# Side-chain swaps in a minibinder designed against ribonuclease VapC

The target is ribonuclease VapC from Actinomycetota.

Target sequence: MAVPLLVTSHPQHVAISQWAMGRRLGLSGHALAETYSVLTRLPGDARVDPADAVTLIDENFPEPLQLSADAAGGAHREFARRGVAGGATYDGLVALAAHEHGAVLVTRDARAKATYDAIGVNTEVLAGA

Starting binder sequence: HHSSKAYRMAQRQLALIALQFRFIGGVTKSEFEFILDLAEKNAKKYNASPLYFYRVASVVFEDTPKFAERFRKRFEKRFPKPAKQ

All structures and binding effects described here are computed, not measured.

Variant 1. The binder swaps G25L, E31K and R55N probably impair binding severely. In the starting design, loop residue G25 grazes target R108, E31 in helix 2 forms a salt bridge with that arginine, and R55 in helix 3 brushes target P43. The variant has no reliable docked position. Replacing the acid with a lysine plausibly turns attraction into repulsion, but the three swaps cannot be separated. The starting design remains the incumbent, or best design so far.

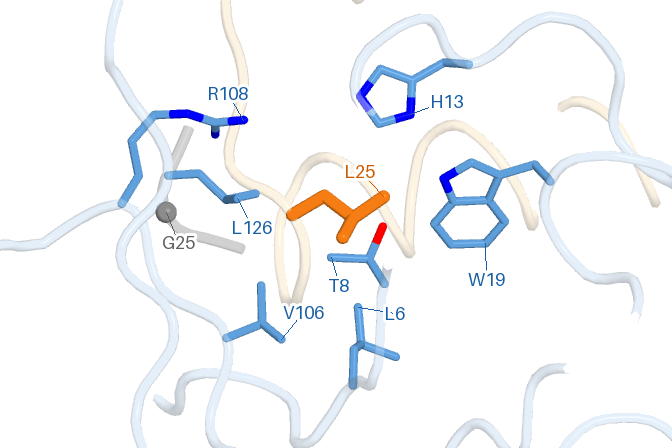
G25L overlaid on the earlier pose near target W19, V106 and R108, with the old side chain gray, the new one orange and target residues blue. Dashes in these pictures mark polar contacts in a single prediction; the text goes by what most predictions agree on, which may be fewer bonds.

Variant 2. Predicted affinity for the target after I17E and A57V: improved. I17 in helix 1 has no stable contact with the target, whereas the glutamate lightly touches target I16 and S17. Position 57 in helix 3 stays out of contact, and binder R22 now lies against target E34, its salt-bridge partner. A polar residue may suit the interface edge at 17, though neither swap is tested alone. Both are carried forward.

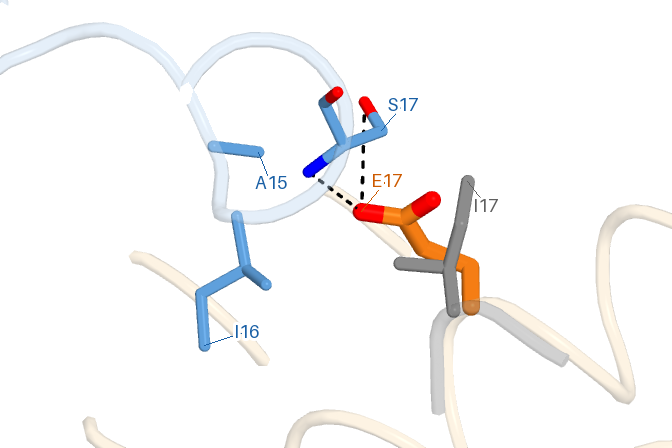
I17E with target A15, I16 and S17.

Variant 3. Binding under R22N and G26T is predicted to be impaired. The short, neutral asparagine in helix 1 gives up both the packing and the salt bridge that R22 makes with target E34. In the following loop, the backbone hydrogen bond from G26 to target R108 fades to a slight touch with threonine. Either loss could explain the result, and the incumbent stays.

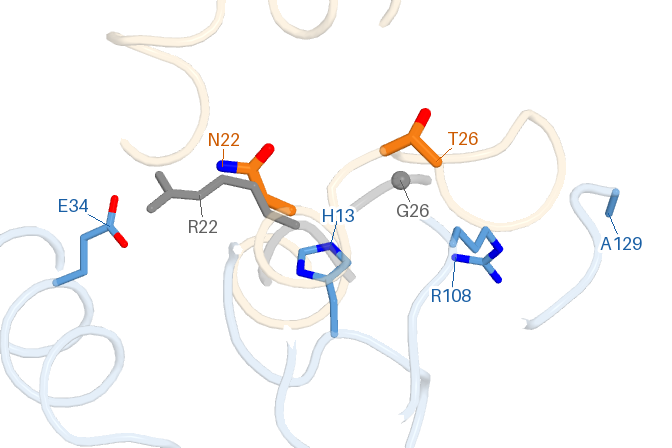
R22N and G26T with target H13, E34, R108 and A129.

Variant 4. R12Q, F23E and G26N versus the incumbent in predicted binding: a large advantage to the incumbent. In helix 1, R12 hydrogen-bonds to the backbone of target D45, A46 and R47, and F23 rests on target L27, A31 and E34. G26 bonds to target R108. The variant cannot be placed with confidence. Glutamine may be too short for the target loop, and glutamate at 23 would put a negative charge beside nonpolar residues and another acid.

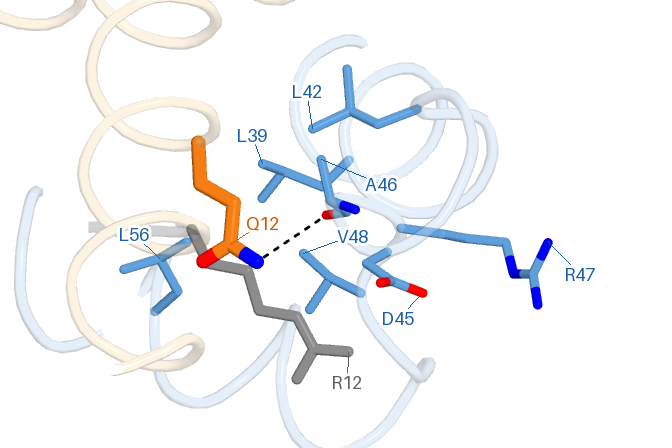
R12Q with target D45, A46, R47 and V48.

Variant 5. K5P, L38R and V59F probably improve binding. Positions 5 and 38, in helices 1 and 2, make no lasting target contact before or after. In helix 3, V59 meets target R41 and L42, and phenylalanine extends this coverage to V38 and P43. Binder V56 loses target P43, while binder R12 and I24 gain packing against target A46 and W19, respectively. The ring's wider nonpolar surface is the likeliest contributor, although it is not isolated. All three swaps join the incumbent.

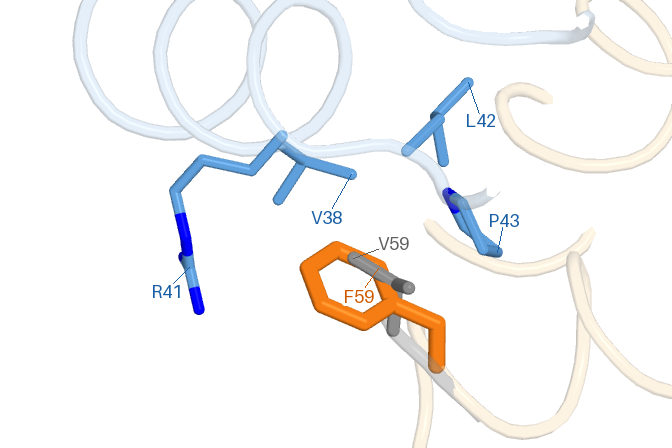
V59F with target V38, R41, L42 and P43.

Variant 6. Predicted affinity after V27E: sharply reduced. The loop valine only skims target R108 and A129. Glutamate keeps no regular contact, despite the chance of pairing with the arginine, and binder I24 loses target W19. These small changes do not explain so large an effect, though valine may help shape the loop. The swap is dropped.

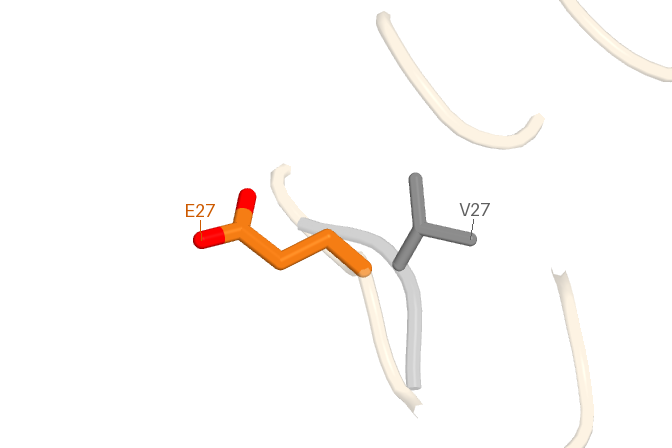
V27E with the old binder overlaid on the new pose and no target residue near enough to draw.

Variant 7. Modelled binding under R12F is greatly impaired. Phenylalanine keeps the packing against target A46 and V48 and adds L56, but it cannot make arginine's hydrogen bonds to the backbone of A46 and R47. Binder R8 also loses target D45, and binder I24 loses target W19. This single swap suggests that the target loop needs a hydrogen-bond donor, for which nonpolar bulk is no substitute. R12 is retained.

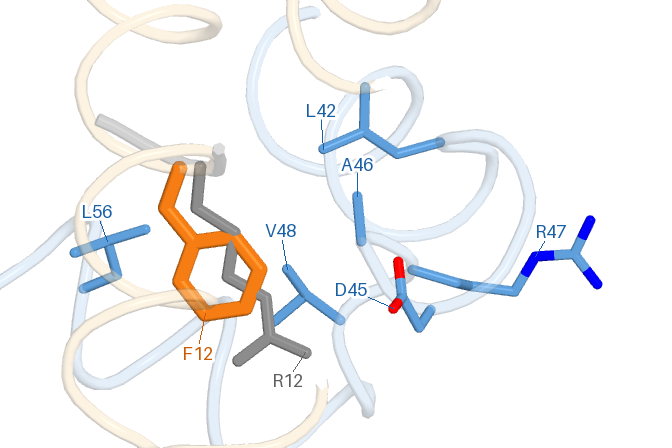
R12F with target A46, R47, V48 and L56.

Variant 8. I24L and G26N versus the incumbent in computed binding: advantage to the incumbent. At the end of helix 1, leucine trades isoleucine's contact with target W19 for I16, V106, R108 and L126, and adds a backbone hydrogen bond to target T107. Both swapped positions keep their backbone bonds to target R108. Binder T28 gains target R108, and binder V56 regains target P43. The broader contacts do not account for the decline, which may reflect the loss of W19 or strain from replacing a loop glycine.

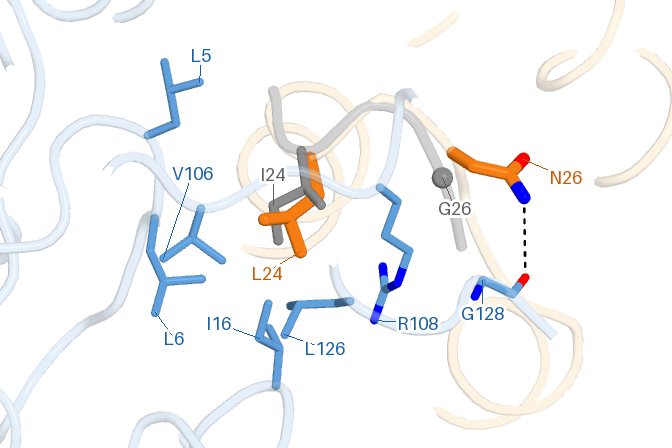
I24L and G26N with target I16, V106, R108 and L126.

Variant 9. R55V and V60E probably weaken binding a great deal. Both lie in helix 3, where R55 makes marginal contact with target P43 and V60 with target V38. No dependable complex emerges for the variant. Such light contacts explain little, but a charge at 60 could disturb the binder's own packing or the nonpolar patch around target V38. Neither swap is kept.

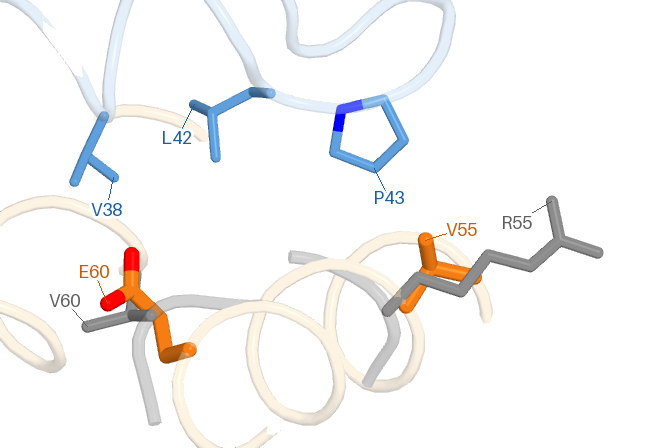
R55V and V60E with target V38, L42 and P43.

Variant 10. Expected affinity after F23I and E31D: greatly reduced. F23 spans target V3, L27, A31 and E34, whereas isoleucine reaches only M1 and V3. Aspartate at 31 preserves the salt bridge with target R108. Binder M9, L16 and I24 lose target L56, N60 and W19, respectively, although binder V56 gains target P43. Because the charge pair survives, poorer filling of the site around 23 is the more plausible cause, but the shorter acid may contribute. The incumbent stands.

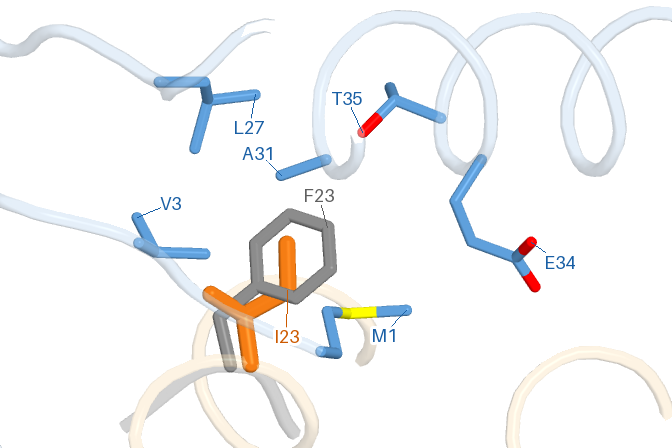
F23I with target M1, V3, L27, A31 and E34.

Variant 11. Binding under F71L is predicted to be improved. This helix 4 position has no persistent target contact with either side chain. Elsewhere, binder E31 gains a hydrogen bond to target S17. Any benefit is presumably indirect, perhaps through a change in how the binder's helices settle together. F71L enters the incumbent.

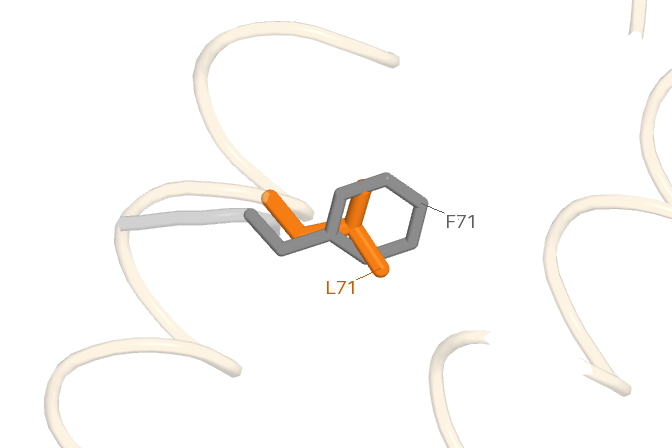
F71L, with no target residue near enough to draw.

Variant 12. R12F, I24M and E31L versus the incumbent in predicted binding: the incumbent leads by a wide margin. The variant's placement on the target is uncertain. R12F repeats a swap that is costly alone. Flexible methionine replaces an isoleucine seated against target V3, W19, T107 and R108. Leucine can supply neither E31's salt bridge to target R108 nor its hydrogen bonds to target S17 and W19. R12F could suffice for the decline, so the other swaps cannot be judged individually.

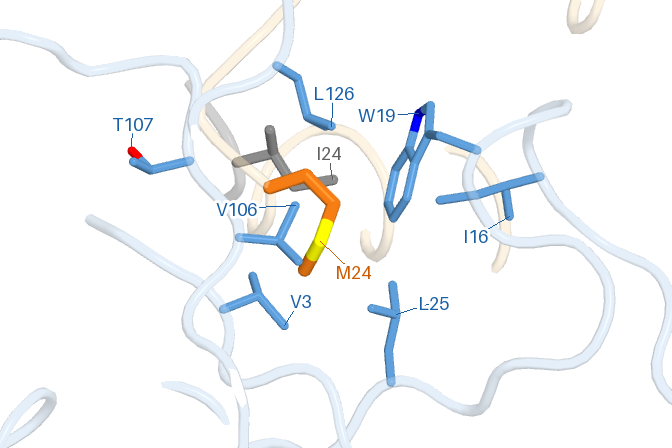
I24M overlaid on the earlier pose near target V3, W19, T107 and L126.

Variant 13. L16M and T28D probably impair binding heavily. In helix 1, methionine keeps leucine's contacts with target L39, L56 and N60 and adds T35 and F61. Loop residue 28 shifts from target G128 to A129. Binder S3 and I24 gain target D45 and L5, but binder M9, F21 and I24 lose target L56, I16 and T107, respectively. The longer side chain may displace helix 1, or the acid may be unwelcome near the end of the target chain. Both swaps are discarded.

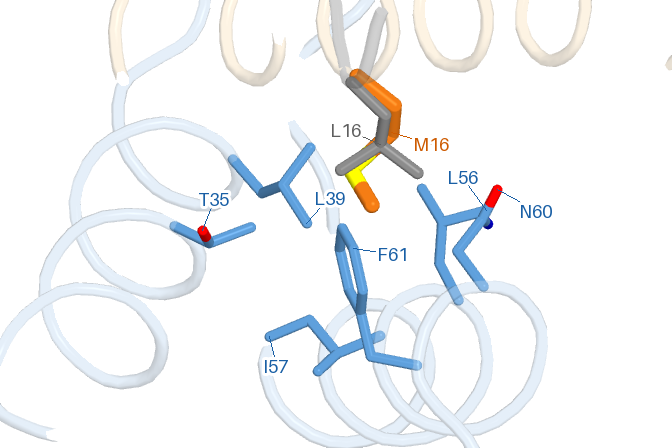
L16M with target T35, L39, L56, N60 and F61.

Variant 14. Predicted affinity after Q13N, R55K and F59S: much reduced. Positions 13 in helix 1 and 55 in helix 3 remain peripheral, near target L56 and P43. Serine at 59 loses target V38 and only grazes R41, L42 and P43. Binder D63 comes close to the like charge of target E34, and the bond from binder E31 to target S17 disappears. Uncovering the patch beneath F59 is the likeliest cause, in keeping with variant 5, but it is not isolated. The incumbent is unchanged.

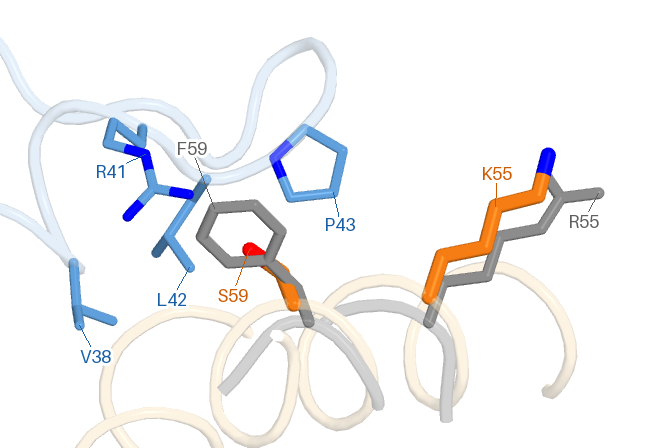
F59S and R55K with target V38, R41, L42 and P43.

Variant 15. Computed binding under T28N is impaired. Threonine sits against target G128, while asparagine makes only glancing contact with target R108, A127 and G128. Binder F23 and I24 pick up target P4 and L5, but I24 loses target T107 and its packing against R108, and binder E31 loses its bond to target S17. The compact, branched threonine seems to keep the loop and its neighbours aligned, and it is retained.

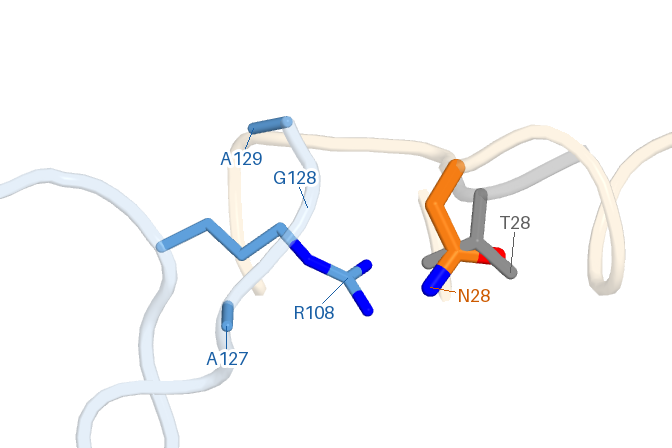
T28N with target R108, A127, G128 and A129.

Variant 16. F23W, V27I and F34L versus the incumbent in modelled binding: advantage to the incumbent. Tryptophan keeps target L27 but exchanges V3, A31 and E34 for T35 and F61. Position 27 still skims target R108, and position 34 in helix 2 still meets target I16. Binder Q20 loses target I16 and F61, and binder R12 loses its bond to target D45. The larger ring may fit only by shifting, although the other swaps could share the cost.

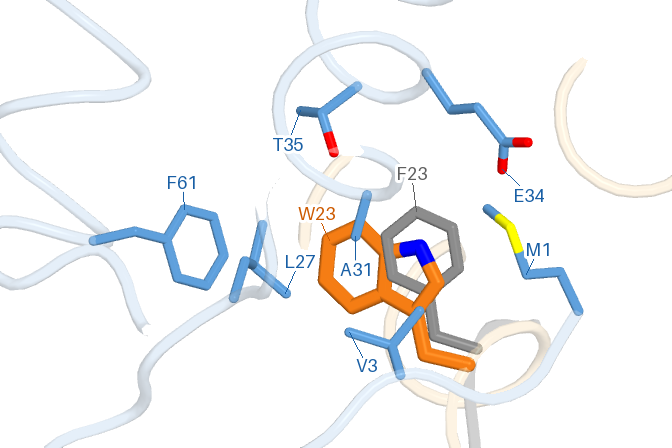
F23W with target V3, L27, A31, E34, T35 and F61.

Variant 17. R22N and T28Y probably impair binding substantially. No trustworthy binding geometry is found. Asparagine again removes the charge that pairs with target E34, and tyrosine puts a bulky ring where threonine meets target G128. The decline exceeds that of variant 3, which also carries R22N, so crowding at 28 may add to it, though the backgrounds differ. Neither swap is adopted.

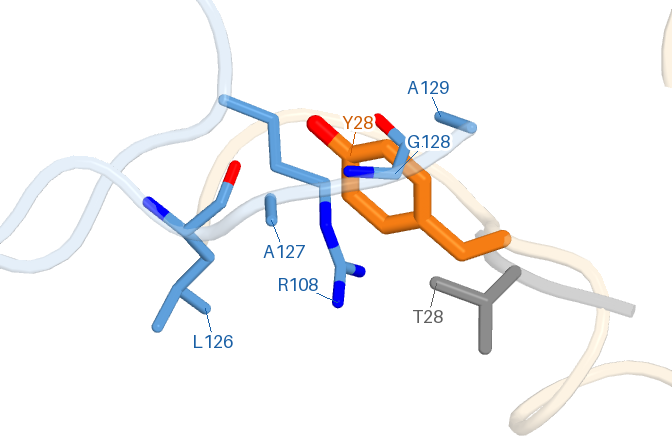
T28Y overlaid on the earlier pose near target R108, A127, G128 and A129.

Variant 18. Expected affinity after F23T and E31R: steeply reduced. The variant has no well-defined position on the target. Threonine is presumably too small and polar to cover target V3, L27 and A31 as F23 does. Arginine at 31 would face target R108 with a like charge, as lysine would in variant 1. The incumbent keeps both residues.

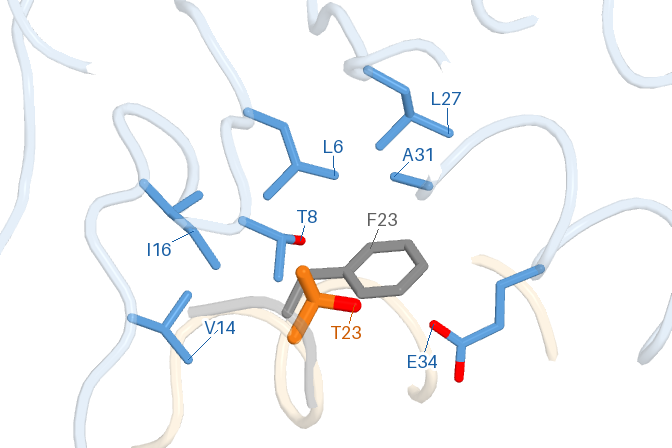
F23T with target L27, A31 and E34.

Variant 19. Binding under F59Y is predicted to be impaired. Tyrosine retains the contacts with target V38, R41, L42 and P43 and adds a hydrogen bond to R41. However, binder E62 loses its salt bridge with that arginine, and binder I24 loses target T107. The hydroxyl may compete with E62, exchanging a charge pair for a less valuable bond. F59 is retained.

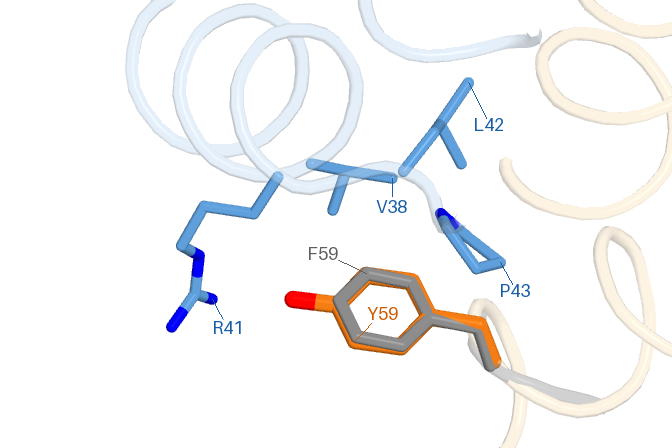
F59Y with target V38, R41, L42 and P43.

The best design overall is variant 11, which carries K5P, I17E, L38R, A57V, V59F and F71L. Its predicted binding is far better than that of the starting design, and its interface is modelled with confidence.

Final binder sequence: HHSSPAYRMAQRQLALEALQFRFIGGVTKSEFEFILDRAEKNAKKYNASPLYFYRVVSFVFEDTPKFAERLRKRFEKRFPKPAKQ

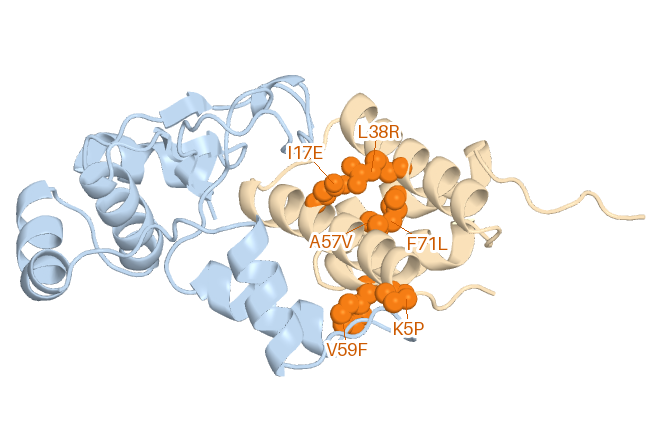
The final complex, with the target pale blue, the binder pale orange and side chains that differ from the start as orange spheres.

The predictions favor a binder whose first helix lays nonpolar side chains along the target. Binder A15, L16 and L19 cover target T35, V38, L39, L42 and L56, F23 fits against target V3, L27 and A31, and I24 meets target W19 and T107. From helix 3, phenylalanine at 59 covers target V38, R41, L42 and P43, and is preferred to tyrosine. The preferences at 16, 23 and 24 are less certain because they rest on combined swaps.

Around this surface, the models favor complementary polar groups: arginine at binder 12 for the backbone of target D45 to R47, arginine at 22 for target E34, and glutamates at 31 and 62 for target R108 and R41. Backbone bonds from binder 24 and 26 also hold target R108, and the loop does best with its original G26, V27 and T28.

Single swaps argue against phenylalanine at 12, glutamate at 27, asparagine at 28 and tyrosine at 59. Combined swaps also caution against a positive charge at 31 and small or polar residues at 23 and 59. Added contacts do not ensure better predicted binding when they displace existing ones, and positions away from the interface, such as 71, can still matter.